Designing a minibinder against a class IV alcohol dehydrogenase from Bacillota

Target sequence: MAANVFQVRPVLYYGVATAEVIEQCGAKKALVITDPFMKDSDLLTSILQRLSAKMDYRLFADIRPDPDVSLVARGTEALLAYSPDLVIAVGGGSTIDTAKSILYCVKQALPDREAIKFIAIPTTSGTGSEVTNFSIVTVDGKKLAIVDDQLVPDIAILDAAFTESVPPVVTADTGIDVLTHALEAYFSTQASNYTDALAEKAIELVFTYLPRTVKNGKDKEAREQMHDASCLAGMAFTNASLGINHSLAHALGGSFHIPHGRANALLLPGVIGYNAASPVVARRCFRLAGLLGLSPADQADGVRRLLAAVRILIGSIGIPGSLAQMNIEREAFFRELPAMCQAALDDKCTATNPVVPSSQELAILLTQVYTGLAPDEVA

Starting binder: MSERKFIKKFKILLIALNALENGNDISGLEGNLDFKLDDDDSDDEKYQEVKFQVEIYKAIFEEYFVKKR

The predicted pose of the binder on its target:
């Protein structure tokens, strides 16, 4: 029998100048992994100009969404050709995951090579990739999740200035990912006092600041709070895991190429309601409604008020209410439904869901997402 | 020496990839792999993991061992 474990591996820096933190690590050669947009940004350029007085650096700026094995291979070639003692990933989940994969593979294949310090600087407030132990890579057109503690960065720098250029649609989608991460960690069968503290704070921050961030991407306070929320939610779900909101979102994305955060948002009210059949989840909904200032009278009222708050939040940031509103054809949806249910049952996130689902129950949830009709709205 | 160890690992990965491509069991090779395959992974997931490693080993071989500095 193994002890229960809670772990946060990176040293987190926040509220400080990014260049100063990098300088303090004492590296001599840095490979900077980023995307073409960030490569040309004034913020990254000024940081690199300052760093050039203290260390040599080289850019690998080829990162694109949905990184595949060929991108990881090219980054590995760049790393080996340059032989850095520091890797700095500046970007979203795709950038950080690619850097994770490169370093992981080099360590596995060349274990006698000198260690390379890894700094992650997220430019989106969503994935929490800077603190997680997994990386997503596309192999032969299918996504592979690599899960290993060696993937976790040594240092994470939370500098919200990097997030100000994220468009409103992306801000909304990634912000709902933060909420979904925190809620599923909170309802997970692996939840603990440690992950609950992180999840509750992340939930409060998302409800308070996500609408402001979507409305004005230059709102510095809101950006800082959402960046913290993303990291807190990442720490929570890395330790507690997730649930069927993510399992169903993965299935939808596989069948209909729906953006991950968008799929999570559409599923979230239905999945909360489904899981609230568990008395543990109902009590946690009551607590969350209280924390959000919704003053629930009892557990059933707590579930109703939390669901209402979630629906209001999703609507306030411009996310459609149903899959039908996203132009997914009815016949195609129902044709794919059995396969989506099976994929969700097989998804690793399902194992930690507080309620063990049946294929029929998942089909009902997905059908409700397609129509946009909540169970209590059906006459 | 380090190259010899690398080539041994690379050969094992290539054998595993070929076995998976032909629908064959790789349980006898899993202890020799540098990464863990989850026992609950489907054959497709195992293929993806091995294929990923093979492609990266190709890149490392070319850049680190063939293109000497």
């Amino acid at each position: 029998m193994a002890a229960n474990v809670f772990q946060v591996r990176p040293v987190l820096y926040y509220g400080v100048a990014t260049a100063e933190v990098i300088e303090q690590c004492g590296a001599k050669k840095a490979l900077v992994i980023t995307d073409p947009f960030m490569k040309d940004s004034d913020l990254l350029t000024s940081i690199l100009q300052r760093l050039s007085a203290k260390m040599d650096y080289r850019l690998f700026a080829d990162i694109r969404p949905d990184p595949d094995v060929s991108l990881v291979a090219r980054g590995t070639e760049a790393l080996l050709a340059y032989s850095p003692d520091l890797v700095i990933a500046v970007g979203g989940g795709s950038t950080i995951d690619t850097a994770k994969s490169i370093l992981y593979c080099v360590k596995q294949a060349l274990p006698d090579r000198e260690a390379i310090k890894f700094i992650a600087i997220p430019t989106t407030s969503g994935t929490g990739s800077e603190v997680t132990n997994f990386s997503i890579v596309t192999v032969d057109g299918k996504k592979l999740a690599i899960v290993d503690d060696q993937l976790v960065p040594d240092i994470a720098i939370l500098d919200a200035a990097f997030t100000e250029s994220v468009p409103p649609v992306v801000t909304a989608d990634t912000g709902i990912d933060v909420l979904t991460h925190a809620l599923e960690a909170y309802f997970s069968t692996q939840a603990s006092n440690y992950t609950d503290a992180l999840a509750e704070k992340a939930i409060e921050l998302v409800f308070t600041y996500l609408p402001r961030t979507v409305k004005n991407g230059k709102d510095k306070e809101a950006r800082e709070q959402m960046h913290d929320a993303s990291c807190l939610a990442g720490m929570a779900f890395t330790n507690a895991s997730l649930g069927i909101n993510h399992s169903l979102a993965h299935a939808l994305g596989g069948s209909f190429h729906i953006p991950h955060g968008r799929a999570n948002a559409l599923l979230l009210p239905g999945v909360i309601g489904y899981n609230a059949a568990s008395p543990v989840v109902a009590r946690r909904c009551f607590r969350l409604a209280g924390l959000l200032g919704l003053s629930p009278a009892d557990q059933a009222d707590g579930v109703r008020r939390l669901l209402a708050a979630v629906r209001i939040l999703i609507g306030s940031i411009g996310i459609p209410g149903s899959l039908a509103q996203m132009n997914i054809e009815r016949e195609a949806f129902f044709r794919e439904l059995p396969a989506m249910c099976q994929a969700a049952l097989d998804d690793k996130c399902t194992a930690t869901n507080p309620v063990v689902p049946s294929s029929q129950e998942l089909a009902i949830l997905l059908t409700q997402v397609y129509t946009g009709l909540a169970p209590d709205e059906v006459a | 020496m380090s190259e010899r160890k690398f080539i041994k690992k690379f050969k094992i990965l290539l054998i595993a990839l070929n076995a998976l491509e032909n629908g064959n069991d790789i349980s006898g090779l899993e202890g020799n792999l540098d990464f863990k395959l989850d026992d609950d992974d489907s054959d497709d997931e195992k293929y993806q993991e091995v294929k990923f490693q093979v492609e990266i080993y190709k890149a490392i071989f070319e850049e680190y061992f063939v293109k000497k500095r």

All structures and binding outcomes here come from computer models, and none has been measured.

Trial 1 makes two substitutions in the binder, E55Q and Y57L. Predicted affinity is far lower. Originally Glu55 rests against target Val69 and Tyr57 against target Ala109, but the variant cannot be placed reliably, so its contacts are unknown. Losing either the charge or the broad aromatic ring could be responsible. The starting sequence remains the working design.

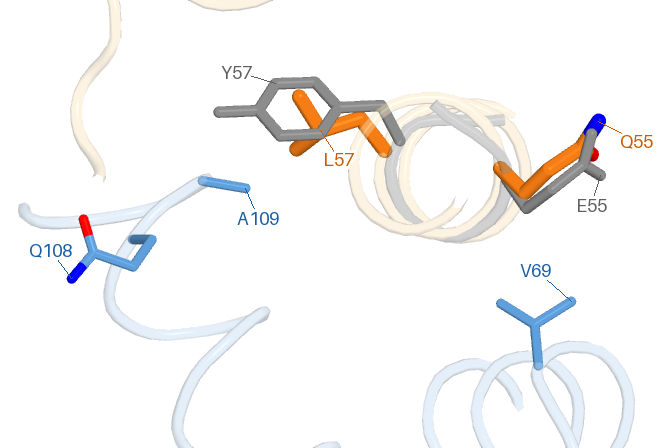
E55Q and Y57L overlaid on the earlier pose near target Val69, Gln108 and Ala109, with old side chains gray, new ones orange and target residues blue. Throughout, dashed lines are the polar contacts of just the one model drawn; the text follows the consensus of the predictions, so the two can differ.

Trial 2 introduces D34P, which is predicted to boost binding. Both aspartate and proline only graze target Gln108 from this loop position, while binder Phe52 loses touch with target Leu144 and binder Glu63 with target Ala81. The contacts don't explain the gain, though proline may stiffen the loop in a useful shape. D34P joins the working design.

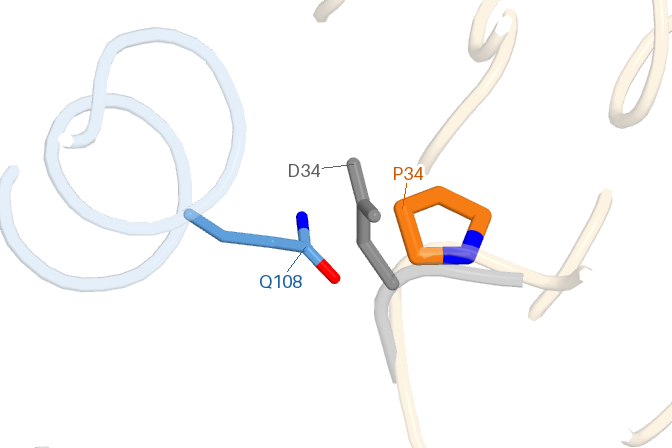
D34P beside target Gln108.

Trial 3 combines F6M and E63K, and the modelled interaction gets much weaker. In the working design, Phe6 on the binder's first helix meets target Ala109, and Glu63 on its third helix lies against target Glu77 and Leu80. Lysine might seem a better neighbor for Glu77, but the variant has no dependable pose in which to check that, and the loss of the Phe6 ring clouds the comparison. Neither substitution is kept.

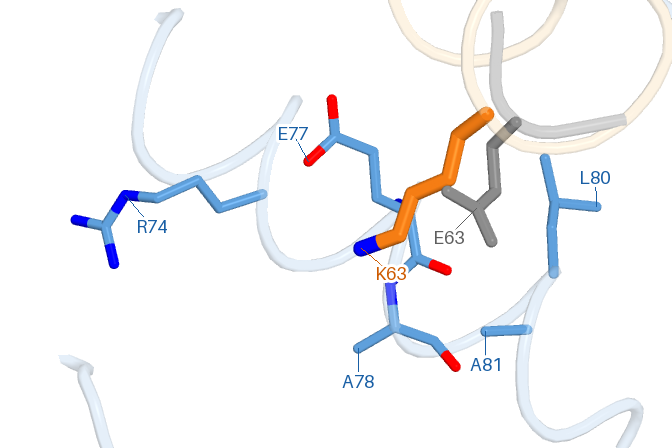
E63K overlaid on the earlier pose, with target Arg74, Glu77, Ala78, Leu80 and Ala81.

Trial 4 brings D44E and Q48L to the third helix. Predicted affinity is higher. Glu44 keeps aspartate's salt bridge to target Lys142 and, being one carbon longer, also lies against that residue. Gln48 touched target Val139 and Leu144 and hydrogen bonded to the Lys142 backbone. Leucine retains just the Val139 contact here, but binder Phe52 now reaches both Val139 and Leu144. A more hydrophobic cover for these target strands may outweigh the lost hydrogen bond, although Glu44 could also account for the gain. Both substitutions are carried forward.

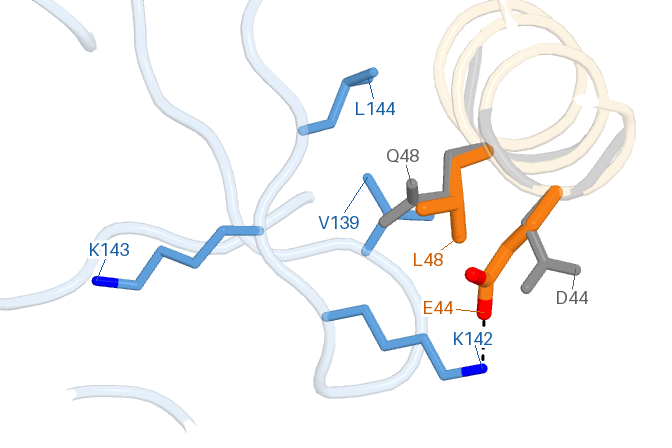
Q48L and D44E with target Val139, Lys142, Lys143 and Leu144.

Trial 5, E49D with F65L, is predicted to diminish binding. Asp49 touches target Leu144 just as glutamate did. Leu65, however, fails to hold phenylalanine's contact with target Leu110, and binder Lys9 loses a hydrogen bond to the backbone of target Ala109. Leucine may be too small to bridge the gap, though aspartate's poorer fit in helices could contribute. The working design is unchanged.

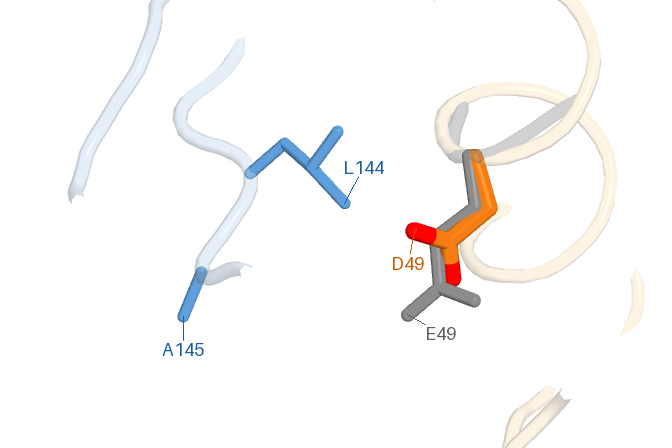
E49D next to target Leu144 and Ala145.

Trial 6 tests I56M alone, and predicted affinity stays about level. Methionine keeps isoleucine's contacts with target Val72, Ala73 and Cys105 and adds Thr76. Meanwhile, the Lys9 hydrogen bond to Ala109 disappears, as does the contact between binder Ala59 and target Glu77. This hydrophobic patch seems to accept either a branched or a flexible side chain. The working design retains Ile56.

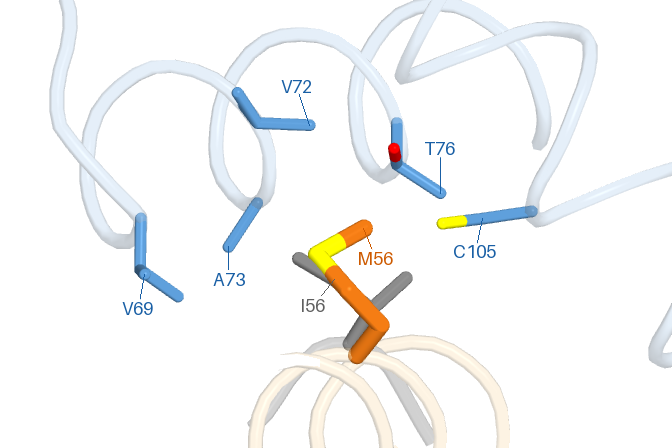
I56M among target Val69, Val72, Ala73, Thr76 and Cys105.

Trial 7 applies S2W, K51Y and Y57R, a set predicted to be severely damaging. Trp2 reaches target Leu110, whereas serine only brushed Asp112. Tyr51 still touches target Val139 but cannot form lysine's salt bridge with Asp140. Arg57 stays against target Ala109, putting a charge where a ring covered a small nonpolar side chain. Binder Lys5 gains a salt bridge to target Asp112, but Lys9 loses its hydrogen bonds to the Gln108 and Ala109 backbone. The broken polar contacts and the new charge at 57 are plausible causes that cannot be separated. All three substitutions are dropped.

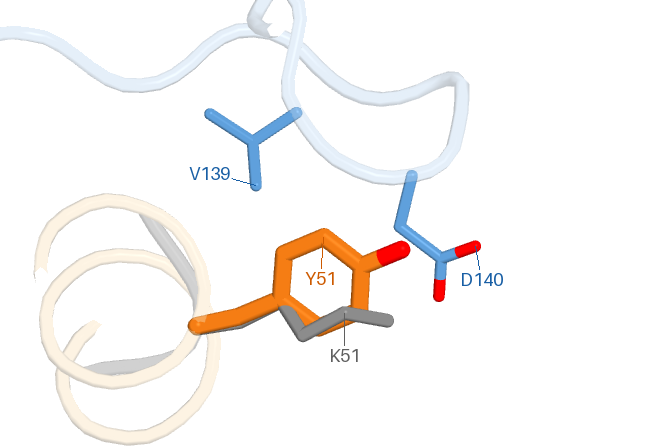
K51Y beside target Val139 and Asp140.

With D38Q and A59V in trial 8, the modelled interaction gets stronger. Asp38, in a binder loop, formed a salt bridge with target Lys348. Glutamine instead lies against target Val147 and hydrogen bonds to its backbone, while binder Asp40 and Glu45 pick up salt bridges to Lys348. The binder thus gains an anchor and still pairs with the lysine. Val59 adds target Thr76 to alanine's contacts with Ala73 and Glu77, probably filling the space against that helix better. Either change could drive the gain, and both enter the working design.

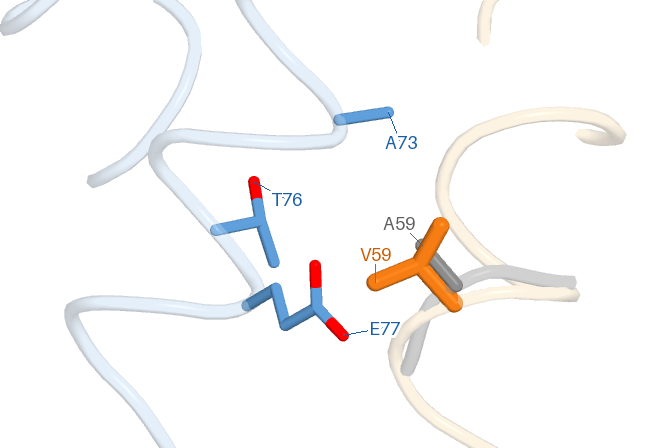
A59V against target Ala73, Thr76 and Glu77.

Trial 9 groups A19E, Q53M and Y57F, which together are predicted to be advantageous. Position 19 makes no lasting contact with the target before or after. Gln53 only skimmed target Tyr104, Cys105 and Gln108, whereas methionine settles against Tyr104 and Cys105, a good chemical match for a nonpolar chain. Phe57 keeps the ring on target Ala109 without the hydroxyl. Binder Phe35 also gains Tyr104, Ile56 reaches Thr76 and Lys5 pairs with Asp112, although binder Tyr47 loses its hydrogen bond to target Asp140. Better hydrophobic packing is a likely explanation, but no substitution is tested alone. The working design takes all three.

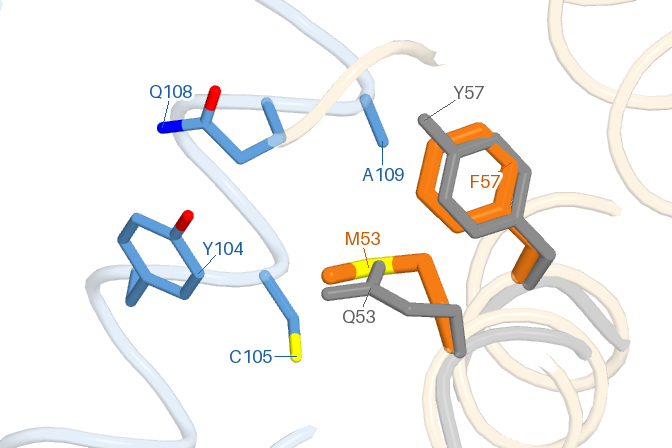
Y57F and Q53M with target Tyr104, Cys105, Gln108 and Ala109.

Trial 10 makes G28Y, D39P and V59T, with little change in predicted affinity. Positions 28 and 39 have no persistent contact with the target in either version. Threonine is shaped much like valine and touches the same target residues, Ala73, Thr76 and Glu77, which suggests that this site can accommodate a hydroxyl. The set is not adopted.

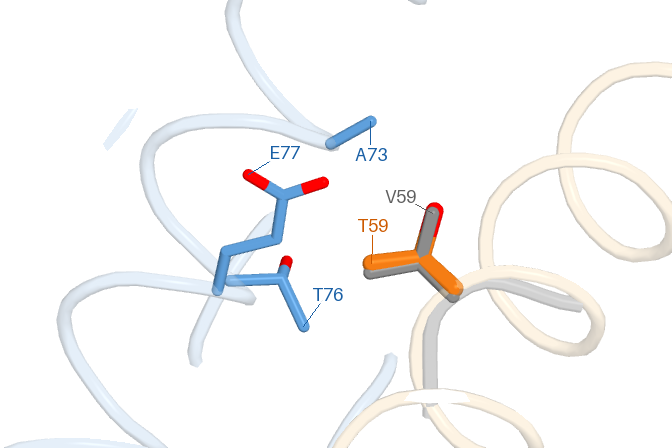
V59T against target Ala73, Thr76 and Glu77.

Trial 11 pairs S2T with E62K, and the two are predicted to be tolerated, without a clear gain. Thr2 just grazes target Asp112, where serine had no stable contact, and neither residue at 62 engages the target. Both positions seem too peripheral for these changes to matter, and the working design stands.

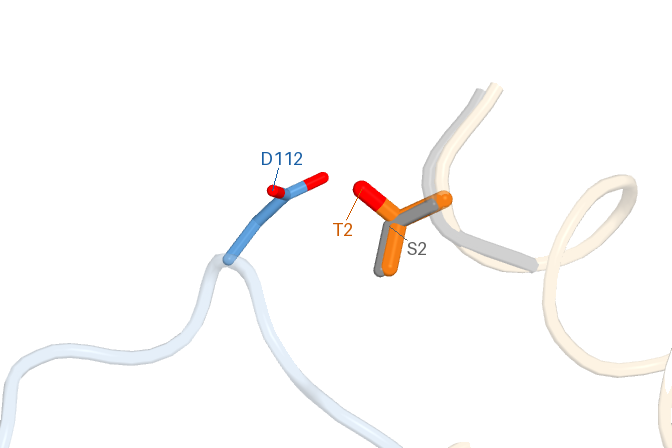
S2T near target Asp112.

In trial 12, F6R, F35L and L48V are predicted to diminish binding sharply. Arg6 trades phenylalanine's contact with target Ala109 for one with Leu110 and a salt bridge to Asp112, while binder Lys5 loses its own bridge to that aspartate. Leu35 scarcely reaches target Tyr104, on which Phe35 rested. Leu48 by now touches target Val139, Asp140, Lys142 and Leu144, but the shorter valine keeps only Val139 and Leu144. Binder Phe52 also slips off target Val69. Despite some new contacts elsewhere, weakening three hydrophobic sites at once probably costs too much. None is retained.

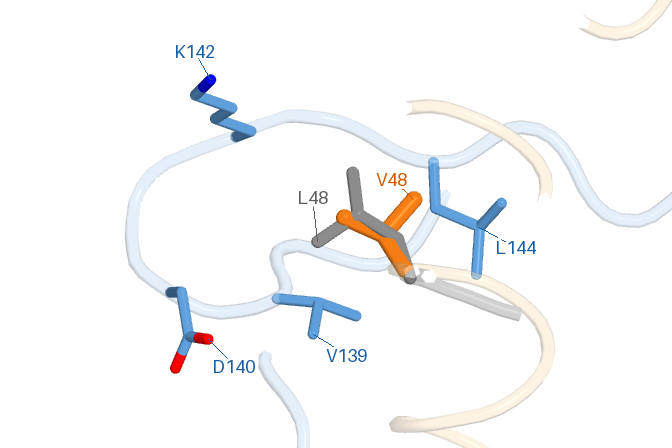
L48V with target Val139, Asp140, Lys142 and Leu144.

Trial 13 takes E62K by itself, and the modelled interaction is essentially unchanged. Neither glutamate nor lysine holds a contact with the target, which fits the indifference to reversing the charge. Glu62 stays.

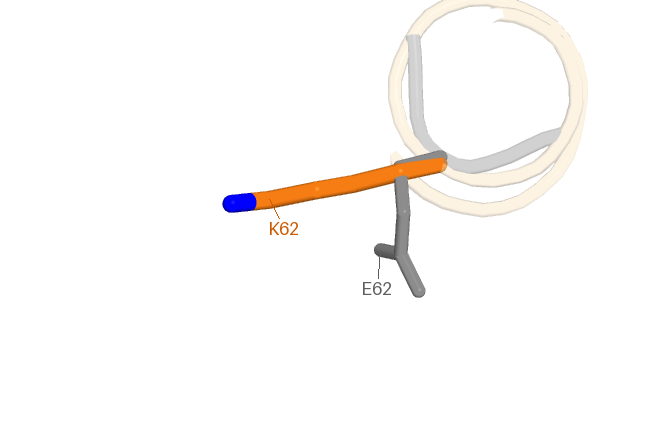
E62K, with no target residue close enough to be drawn.

The best design overall is the one from trial 9, carrying A19E, D34P, D38Q, D44E, Q48L, Q53M, Y57F and A59V. It has a confidently modelled interface and is predicted to bind far better than the starting binder.

Final sequence: MSERKFIKKFKILLIALNELENGNDISGLEGNLPFKLQDDDSDEEKYLEVKFMVEIFKVIFEEYFVKKR

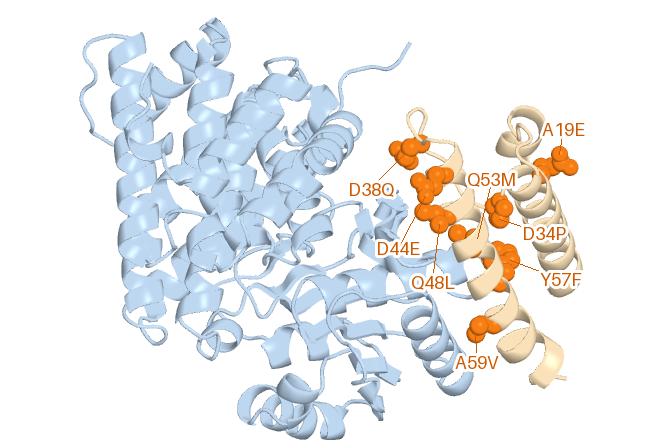
The whole final complex, with the target pale blue, the binder pale orange and the side chains that differ from the start as orange spheres.

For this target, the predictions favor a hydrophobic face along the binder's third helix. Phe52 sits between target helices and strands, touching Val69, Val72, Cys105, Val137, Val139 and Ile146. Around it, the favored pattern is leucine at 48, methionine at 53, isoleucine or methionine at 56, and valine or threonine at 59. Ile60 and Tyr64 extend this face to target Leu80 and Leu110, though they, like Phe52, are never varied. Aromatic rings appear preferred at binder 6 and 57 against target Ala109, at 35 against Tyr104 and at 65 against Leu110.

Around the edge, the models favor acidic binder residues at 40, 41 and 45 for target Lys348 and at 44 for Lys142, with lysines at 5 and 51 for target Asp112 and Asp140. Binder Gln38 and Lys9 supply hydrogen bonds to the target backbone, and proline is preferred to aspartate at 34. The predictions argue against replacing the aromatic rings with aliphatic or charged side chains, shortening Leu48 or giving up the Lys51 salt bridge, although each of those warnings rests on substitutions made in combination.